Mutating a nanobody against a four-helix bundle protein

The target was a four-helix bundle protein from the PVC group, possibly a single domain of it.

Target sequence: MTSPHFHHEKLTAYQRAIEFVAWVEGVNQEITGRSAAKEQLDRASTSILLNLAEGNGKRSAADRRRFFDIARGSAVECAACLDVFVAKNLITRERAREGKAILHEAVAMISGLISHFSTKIGEDAEGYGLAEFGDKETREGDKKQDSIRP

Starting nanobody, numbered sequentially along the chain: QVQLVESGGGLVQPGGSLRLSCAASGSIFSLAGHGWYRQAPGKQRELVAHIFASGRTDYADSVKGRFTISRDNAKNTVYLQMNSLKPEDTAVYYCNEFVITVDLARRTVTIRRASWGQGTQVTVSS

Folding the sequences together gives this model.
């Protein structure tokens, strides 16, 4: 098994999440007053960081994937929060597109991490003997080739 | 504790160029992200550009292709190169510094933002 590029993917996904949190902070400087919408976005955006960091610290592929799944869910929640911001006239559609572009990149990288550790979970299950009797050969699970590189 | 001093503003004709500087003191500059903001009279402060600790940059649509943010870690200075200036770019320009810290033991994310400086005036007029 060779996966040298996955170390960089974990680092890159965390960096993109940091950049999104920084973007949220910048937008919050443009919005006057308190609101439940700002609080929800702050919680969801920081949840991405916390779950990526936690998953990165786990040993098993299953635990890593679980936290990365939560991080991805939080990123989707952030996108919805930006839609609420637009609907409440807190930011423009154009401003929201800027944030969603950062989120889209982060989600793509988190999805790559999830896919990677789902393959390792499958390999672990086959090696453990839970899949079937008389295991013949470890199959390469997924092709991760992307026609467009970041 | 972090102090930011903007400079390099002035009066320039449309189509001209200026380079703004932001000197930071009291910070671990290379671990921080930085941004430029601007505020025209009667308007809210708006983000112009970010440079993240990673070195990636991001720009408001209104300035893409005309403005470039950069930094010199040895001099603890952030720059904003402004080309093809328009009257709509007239504003007081401010820089800012931010550090994002993750504390897993407490499960917290802290964003520390420097106090705003005095800014530097940019006026684009015939």
């Amino acid at each position: 098994m060779t996966s040298p590029h996955f170390h960089h993917e974990k680092l890159t996904a965390y960096q993109r999440a940091i950049e999104f949190v920084a973007w949220v902070e910048g937008v919050n400087q443009e919005i006057t007053g308190r609101s439940a919408a700002k609080e929800q976005l702050d919680r969801a955006s920081t949840s991405i960081l916390l779950n990526l960091a936690e998953g990165n610290g786990k040993r098993s592929a299953a635990d890593r994937r679980r936290f990365f799944d939560i991080a991805r869910g939080s990123a989707v929640e952030c996108a919805a929060c930006l839609d609420v911001f637009v609907a409440k006239n807190l930011i423009t559609r154009e401003r929201a597109r800027e944030g969603k572009a950062i989120l889209h990149e982060a989600v793509a990288m988190i999805s790559g991490l999830i896919s990677h550790f789902s393959t390792k979970i499958g390999e672990d299950a086959e090696g453990y003997g839970l899949a079937e009797f008389g295991d013949k050969e470890t199959r390469e699970g997924d092709k991760k080739q992307d026609s467009i590189r970041p | 504790q972090v102090q930011l001093v903007e400079s390099g503003g002035g009066l320039v004709q449309p189509g001209g160029s200026l380079r703004l500087s932001c000197a930071a003191s009291g910070s671990i500059f290379s671990l921080a992200g930085h941004g430029w903001y601007r505020q025209a009279p009667g308007k809210q402060r708006e983000l112009v550009a970010h440079i993240f600790a990673s070195g990636r940059t991001d720009y408001a649509d209104s300035v893409k292709g005309r403005f470039t943010i950069s930094r010199d870690n040895a001099k603890n200075t952030v720059y904003l190169q402004m080309n093809s200036l328009k009257p709509e770019d007239t504003a007081v320009y401010y820089c800012n510094e931010f550090v994002i810290t993750v504390d897993l033991a407490r499960r917290t994310v802290t964003i520390r933002r420097a106090s705003w400086g005095q800014g530097t005036q940019v006026t684009v007029s015939s």

Nothing was measured in the laboratory: all structures were computed, and each effect was judged from the predicted interface.

1. The CDR3 mutations I100M/V109L made the variant rank far worse than the starting design. Binder I100 had rested against target I18, V21 and A22, and binder V109 against target T46, L49 and L50. The variant could not be placed reliably on the target. Both replacements were hydrophobic, so their length or shape may have been at fault, but their effects could not be separated. The starting design remained the current lead.

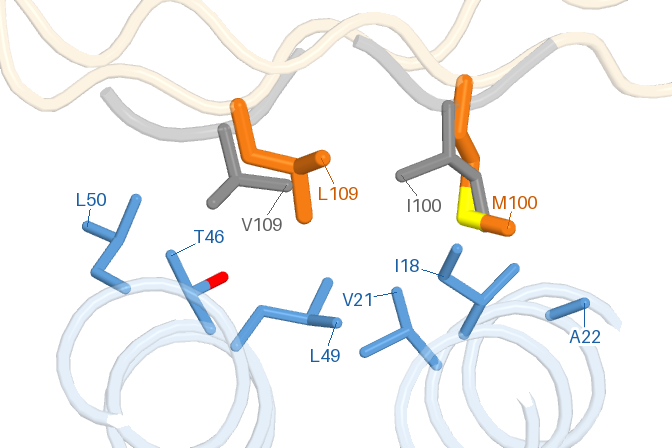
I100M/V109L near target I18, V21, A22, T46, L49 and L50, with old side chains in gray, new ones in orange and target residues in blue. Throughout, dashed lines are the polar contacts of just the one model drawn; the text goes by what most predictions agree on, which may be fewer bonds.

2. With I100N/R113D, also in CDR3, computed binding went down sharply, and again no dependable complex emerged. Asparagine put a polar amide where the binder had met hydrophobic target residues. Aspartate reversed the charge of R113, which had formed a salt bridge with target E25 and touched Q29. Either mismatch could have contributed, and both mutations were dropped.

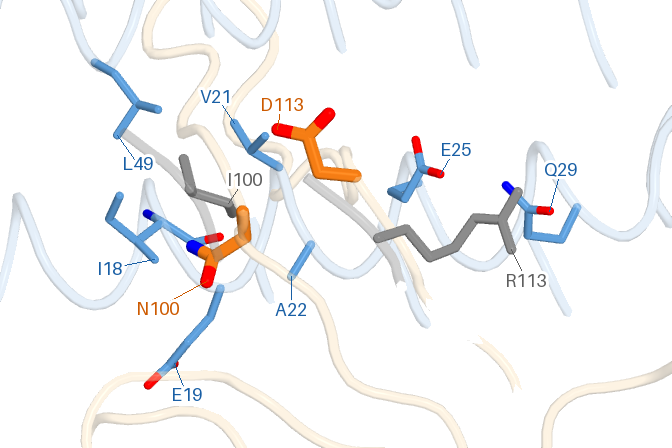
I100N/R113D laid onto the earlier design's pose, near target I18, V21, A22, E25 and Q29.

3. G33T, in CDR1, was predicted to improve binding greatly. Glycine had made no consistent contact, whereas threonine settled against target A22. Binder F98 also reached target E25, and binder D61 met E94 despite their like charges. A small side chain plausibly filled space beside the target helix or steadied the flexible backbone. This variant became the current lead.

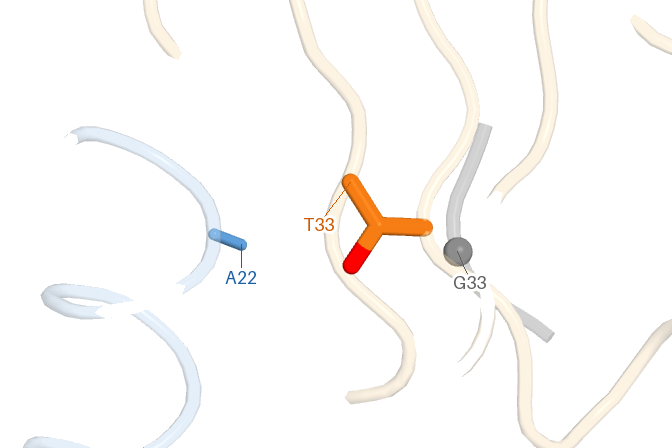
G33T beside target A22.

4. F52Y/I111S ranked worse and was set aside. In CDR2, tyrosine kept the phenylalanine's contacts with target E19 and A22. In CDR3, the short, polar serine lost the isoleucine's contact with target E25. Binder I100 also parted from target A22, and binder V102 from L49. The packing appeared looser, though this pair alone could not show which mutation was responsible.

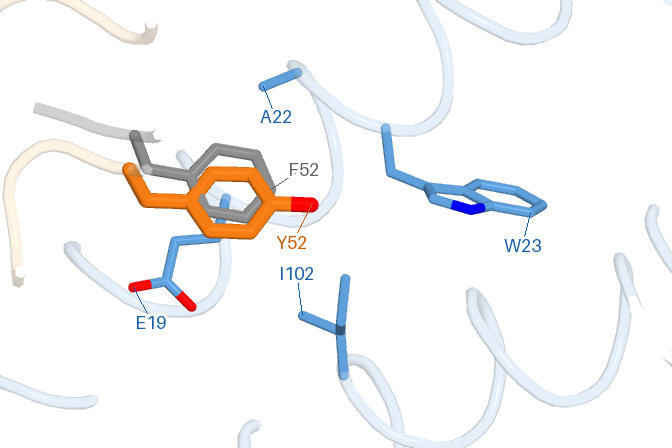
F52Y near target E19, A22, W23 and I102.

5. T33N/R113L left computed binding about the same. Asparagine in CDR1 only grazed target A22, while leucine in CDR3 exchanged the salt bridge with target E25 for contact with Q29. Binder Y37 and H50 gained contacts, and binder I100, V102 and L104 lost some. These shifts may have offset one another, and the current lead was retained.

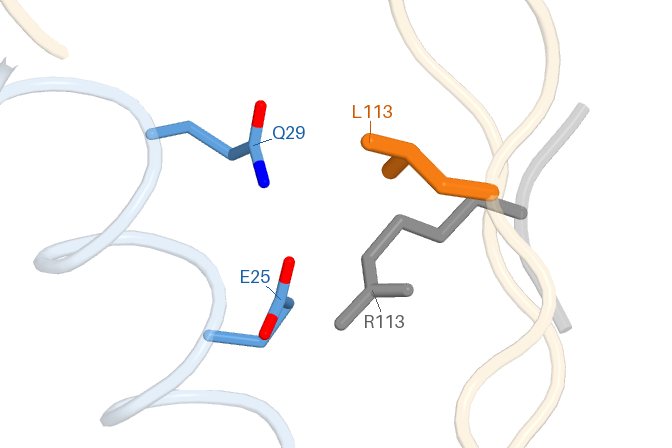
R113L near target E25 and Q29.

6. The CDR2 mutation S54V made no appreciable difference to the ranking. Lacking a hydroxyl, valine gave up the hydrogen bond to target E19 and lay against Q15 instead. The backbone of binder L47 gained a hydrogen bond to target R95. The serine's bond therefore seemed replaceable, but valine offered no advantage and was not kept.

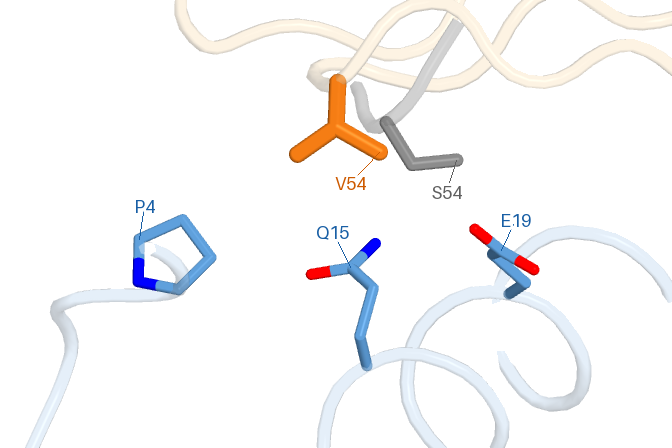
S54V near target Q15 and E19.

7. The modelled interface improved with Y59K/F98W. Position 59, in CDR2, was only marginally in contact with target E98 as either tyrosine or lysine. In CDR3, tryptophan preserved the phenylalanine's contacts with target A22 and E25, extended to G26 and Q29, and formed a hydrogen bond to the backbone of A22. A broad ring suits the open surface that alanine and glycine leave on a helix, but a positive charge near E98 might also have helped. Neither mutation was tested alone, and both joined the current lead.

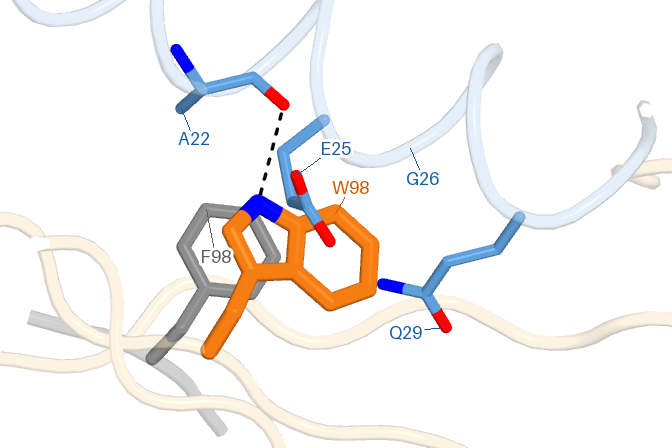
F98W against target A22, E25, G26 and Q29.

8. F52Y, now made by itself, was predicted to impair binding. Binder F52 had sat among target E19, A22, W23 and I102, and tyrosine kept all of these except I102. Binder T33 lost its contact with target A22, and the backbone of binder L47 lost hydrogen bonds to target E30 and R95. The added hydroxyl probably fitted poorly at this partly hydrophobic site and shifted the binder, which could also help explain variant 4. Phenylalanine stayed.

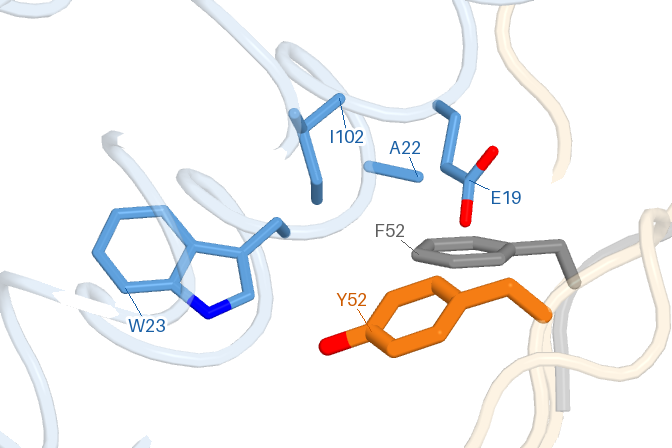
F52Y among target E19, A22, W23 and I102.

9. After D58N, in CDR2, computed binding was essentially unchanged. The binder's aspartate had lain close to target E98, another negative residue. The neutral amide removed that pairing and formed a hydrogen bond to E98. This apparently favorable chemistry brought no overall gain, for reasons the contacts did not reveal, and the mutation was not adopted.

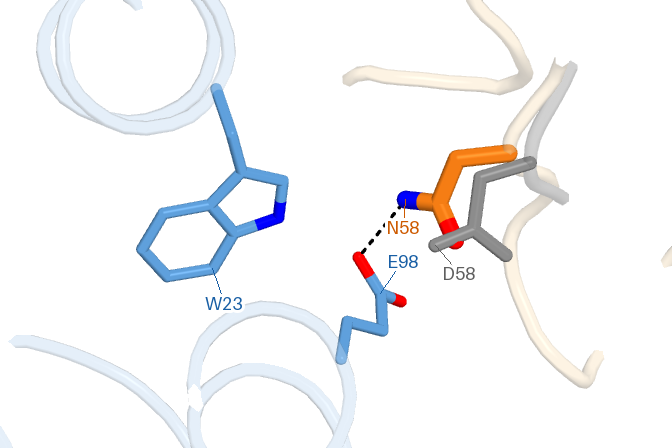
D58N near target W23 and E98.

10. L104R ranked level with the current lead. This CDR3 leucine had touched target A53, and arginine maintained the contact while adding a hydrogen bond to the backbone of A53. Tolerance of a long, charged side chain suggested a partly exposed position, where a hydrogen bond competes with water and may add little. Leucine was retained.

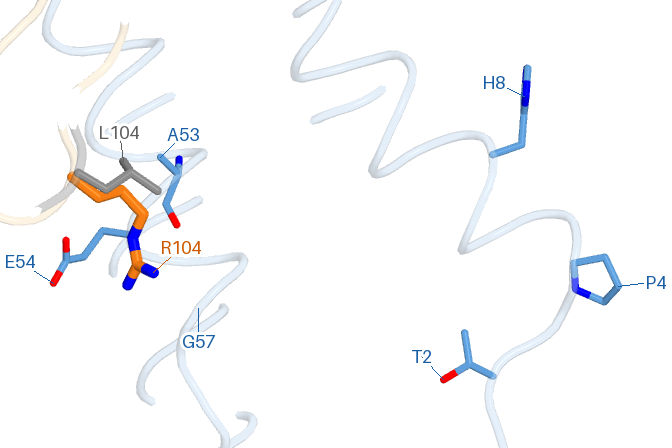
L104R near target A53 and E54.

11. The modelled interface neither improved nor deteriorated with R107Y, in CDR3. The arginine's salt bridge with target E54 gave way to contact between tyrosine and target L50, and binder V102 regained contact with L49. Hydrophobic packing may have compensated for the lost charge pair. The current lead did not change.

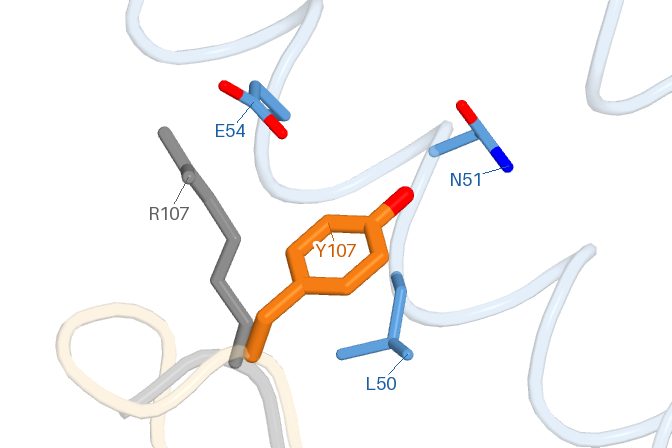
R107Y near target L50, N51 and E54.

12. W98Y had little predicted effect on binding. Tyrosine still covered target E25 and G26, but lacked the tryptophan's contacts with A22 and Q29 and its hydrogen bond to the target backbone. Binder N96 lost a hydrogen bond to target Q29, while binder Y37 gained contact with G26. The tryptophan's hydrogen bond thus seemed dispensable and was unlikely to explain variant 7 by itself. Tryptophan remained in place.

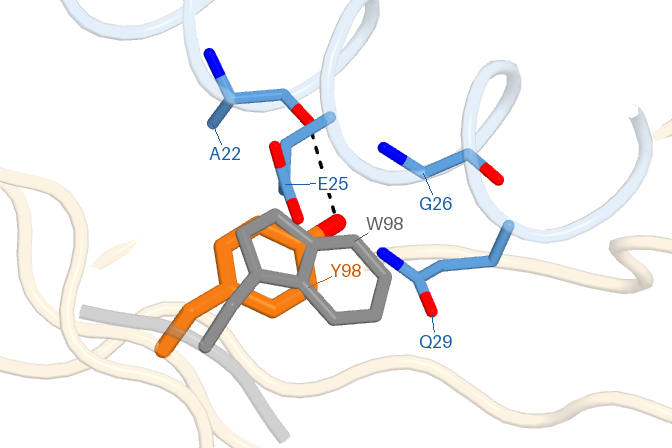
W98Y against target A22, E25, G26 and Q29.

13. Computed binding went up with D58G. Removing this CDR2 side chain took a negative charge away from target E98, which glycine scarcely reached. Binder V102 regained contact with target L49, while binder L47 lost its backbone hydrogen bond to R95. Charge relief alone was an incomplete explanation, because asparagine had also removed the charge without benefit. The smaller size or greater backbone freedom of glycine may have let the binder settle better. D58G was carried into the current lead.

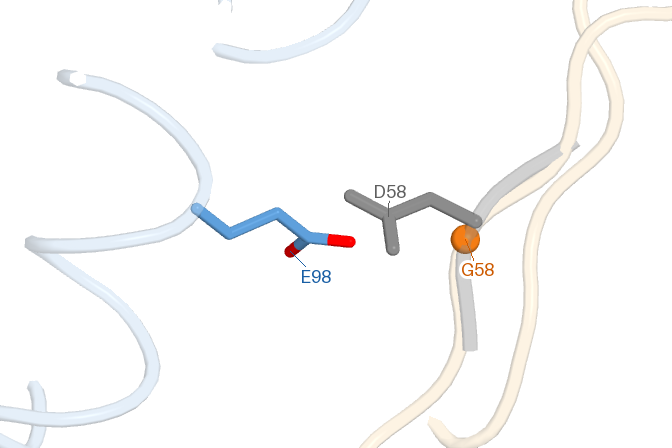
D58G beside target E98.

14. S54A/L104M ranked about the same as the new lead. Alanine in CDR2 lost the hydrogen bond to target E19 and made only faint contact with it. Methionine in CDR3 kept the contact with target A53 and added E54. The result agreed with the tolerance already seen at both positions, and neither mutation was taken forward.

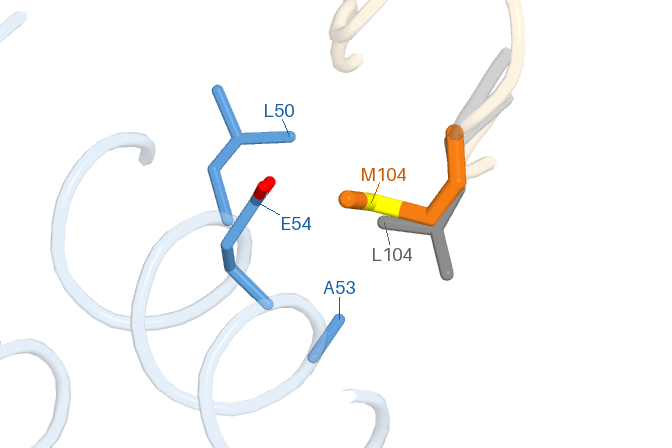
L104M near target L50, A53 and E54.

15. With F52I/I100L, the modelled interface deteriorated greatly. Isoleucine in CDR2 still touched target E19 but lost A22, W23 and I102. Leucine in CDR3 kept target V21, left A22 and reached I18 and L49. Binder T33 also lost target A22, binder L47 lost R95, and binder S54 no longer bonded to E19. Hydrophobicity was preserved, so the shapes of the original side chains probably mattered, although the loss could not be assigned to one mutation. The pair was discarded.

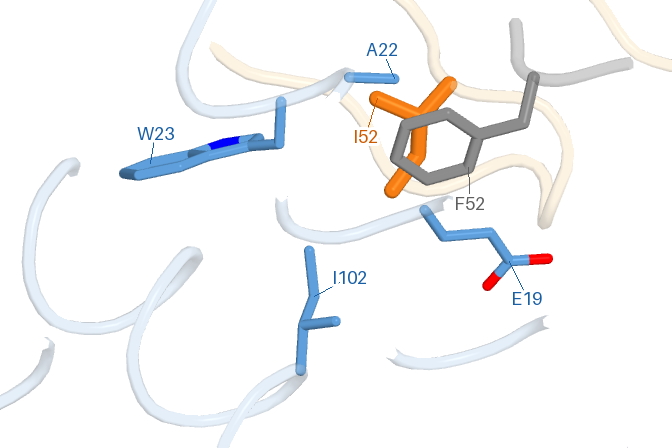
F52I near target E19, A22, W23 and I102.

16. R113S was predicted to leave binding much as it was. The short CDR3 serine hardly reached target E25 or Q29, and the salt bridge disappeared. Binder W98 lost contact with target Q29, while framework residue R45 of the binder formed a hydrogen bond to its backbone. As in variant 5, the salt bridge appeared unnecessary, but its removal gave no benefit and arginine stayed.

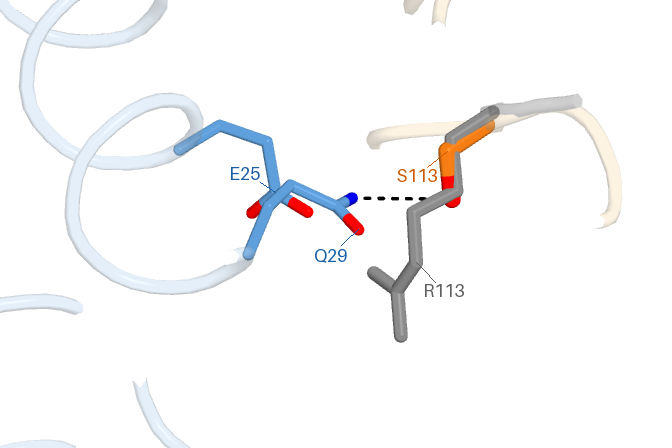
R113S near target E25 and Q29.

17. Computed binding also held steady with R113A. Alanine made only slight contact with target E25 and Q29, and binder I111 gained contact with target V21. Since a methyl group could stand in for arginine, the native side chain probably contributed little overall. The current lead was kept.

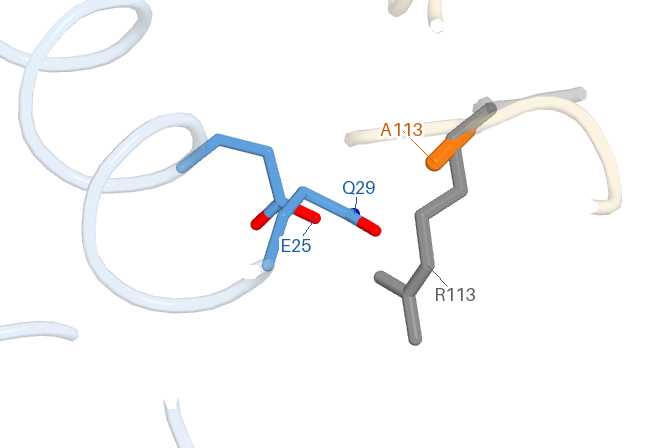
R113A near target E25 and Q29.

The best design was variant 13, which carried G33T/D58G/Y59K/F98W. It ranked far better than the starting design, and its interface was predicted with confidence.

Final sequence: QVQLVESGGGLVQPGGSLRLSCAASGSIFSLATHGWYRQAPGKQRELVAHIFASGRTGKADSVKGRFTISRDNAKNTVYLQMNSLKPEDTAVYYCNEWVITVDLARRTVTIRRASWGQGTQVTVSS

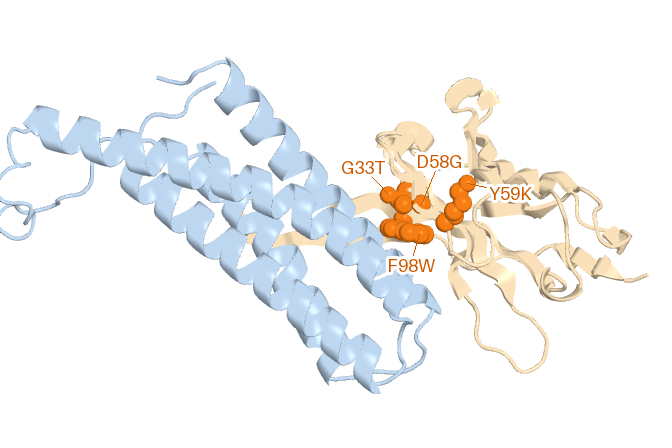
The final complex, with the target in pale blue, the binder in pale orange and side chains that differ from the start as orange spheres.

For this target, the predictions favored close packing around the helix bearing A22. They favored a small side chain such as threonine at binder position 33, phenylalanine at 52 against target E19, A22, W23 and I102, and tryptophan or tyrosine at 98 over target E25 and G26. Near target E98, glycine was preferred at binder position 58, and lysine at 59 was supported only together with F98W. Binder I100, V109 and I111 were best left unchanged, although each was altered only in paired mutations.

The predictions were more permissive at binder positions 54, 104, 107 and 113, where gaining or losing a hydrogen bond or salt bridge made little difference. Binder R56, paired with target E19 and E105, and the framework contacts of binder Y37 and L47 with target E30 were present in the final model but never tested by mutation. The changes to avoid, on these predictions, were tyrosine at 52 and the combinations I100M/V109L, I100N/R113D and F52I/I100L.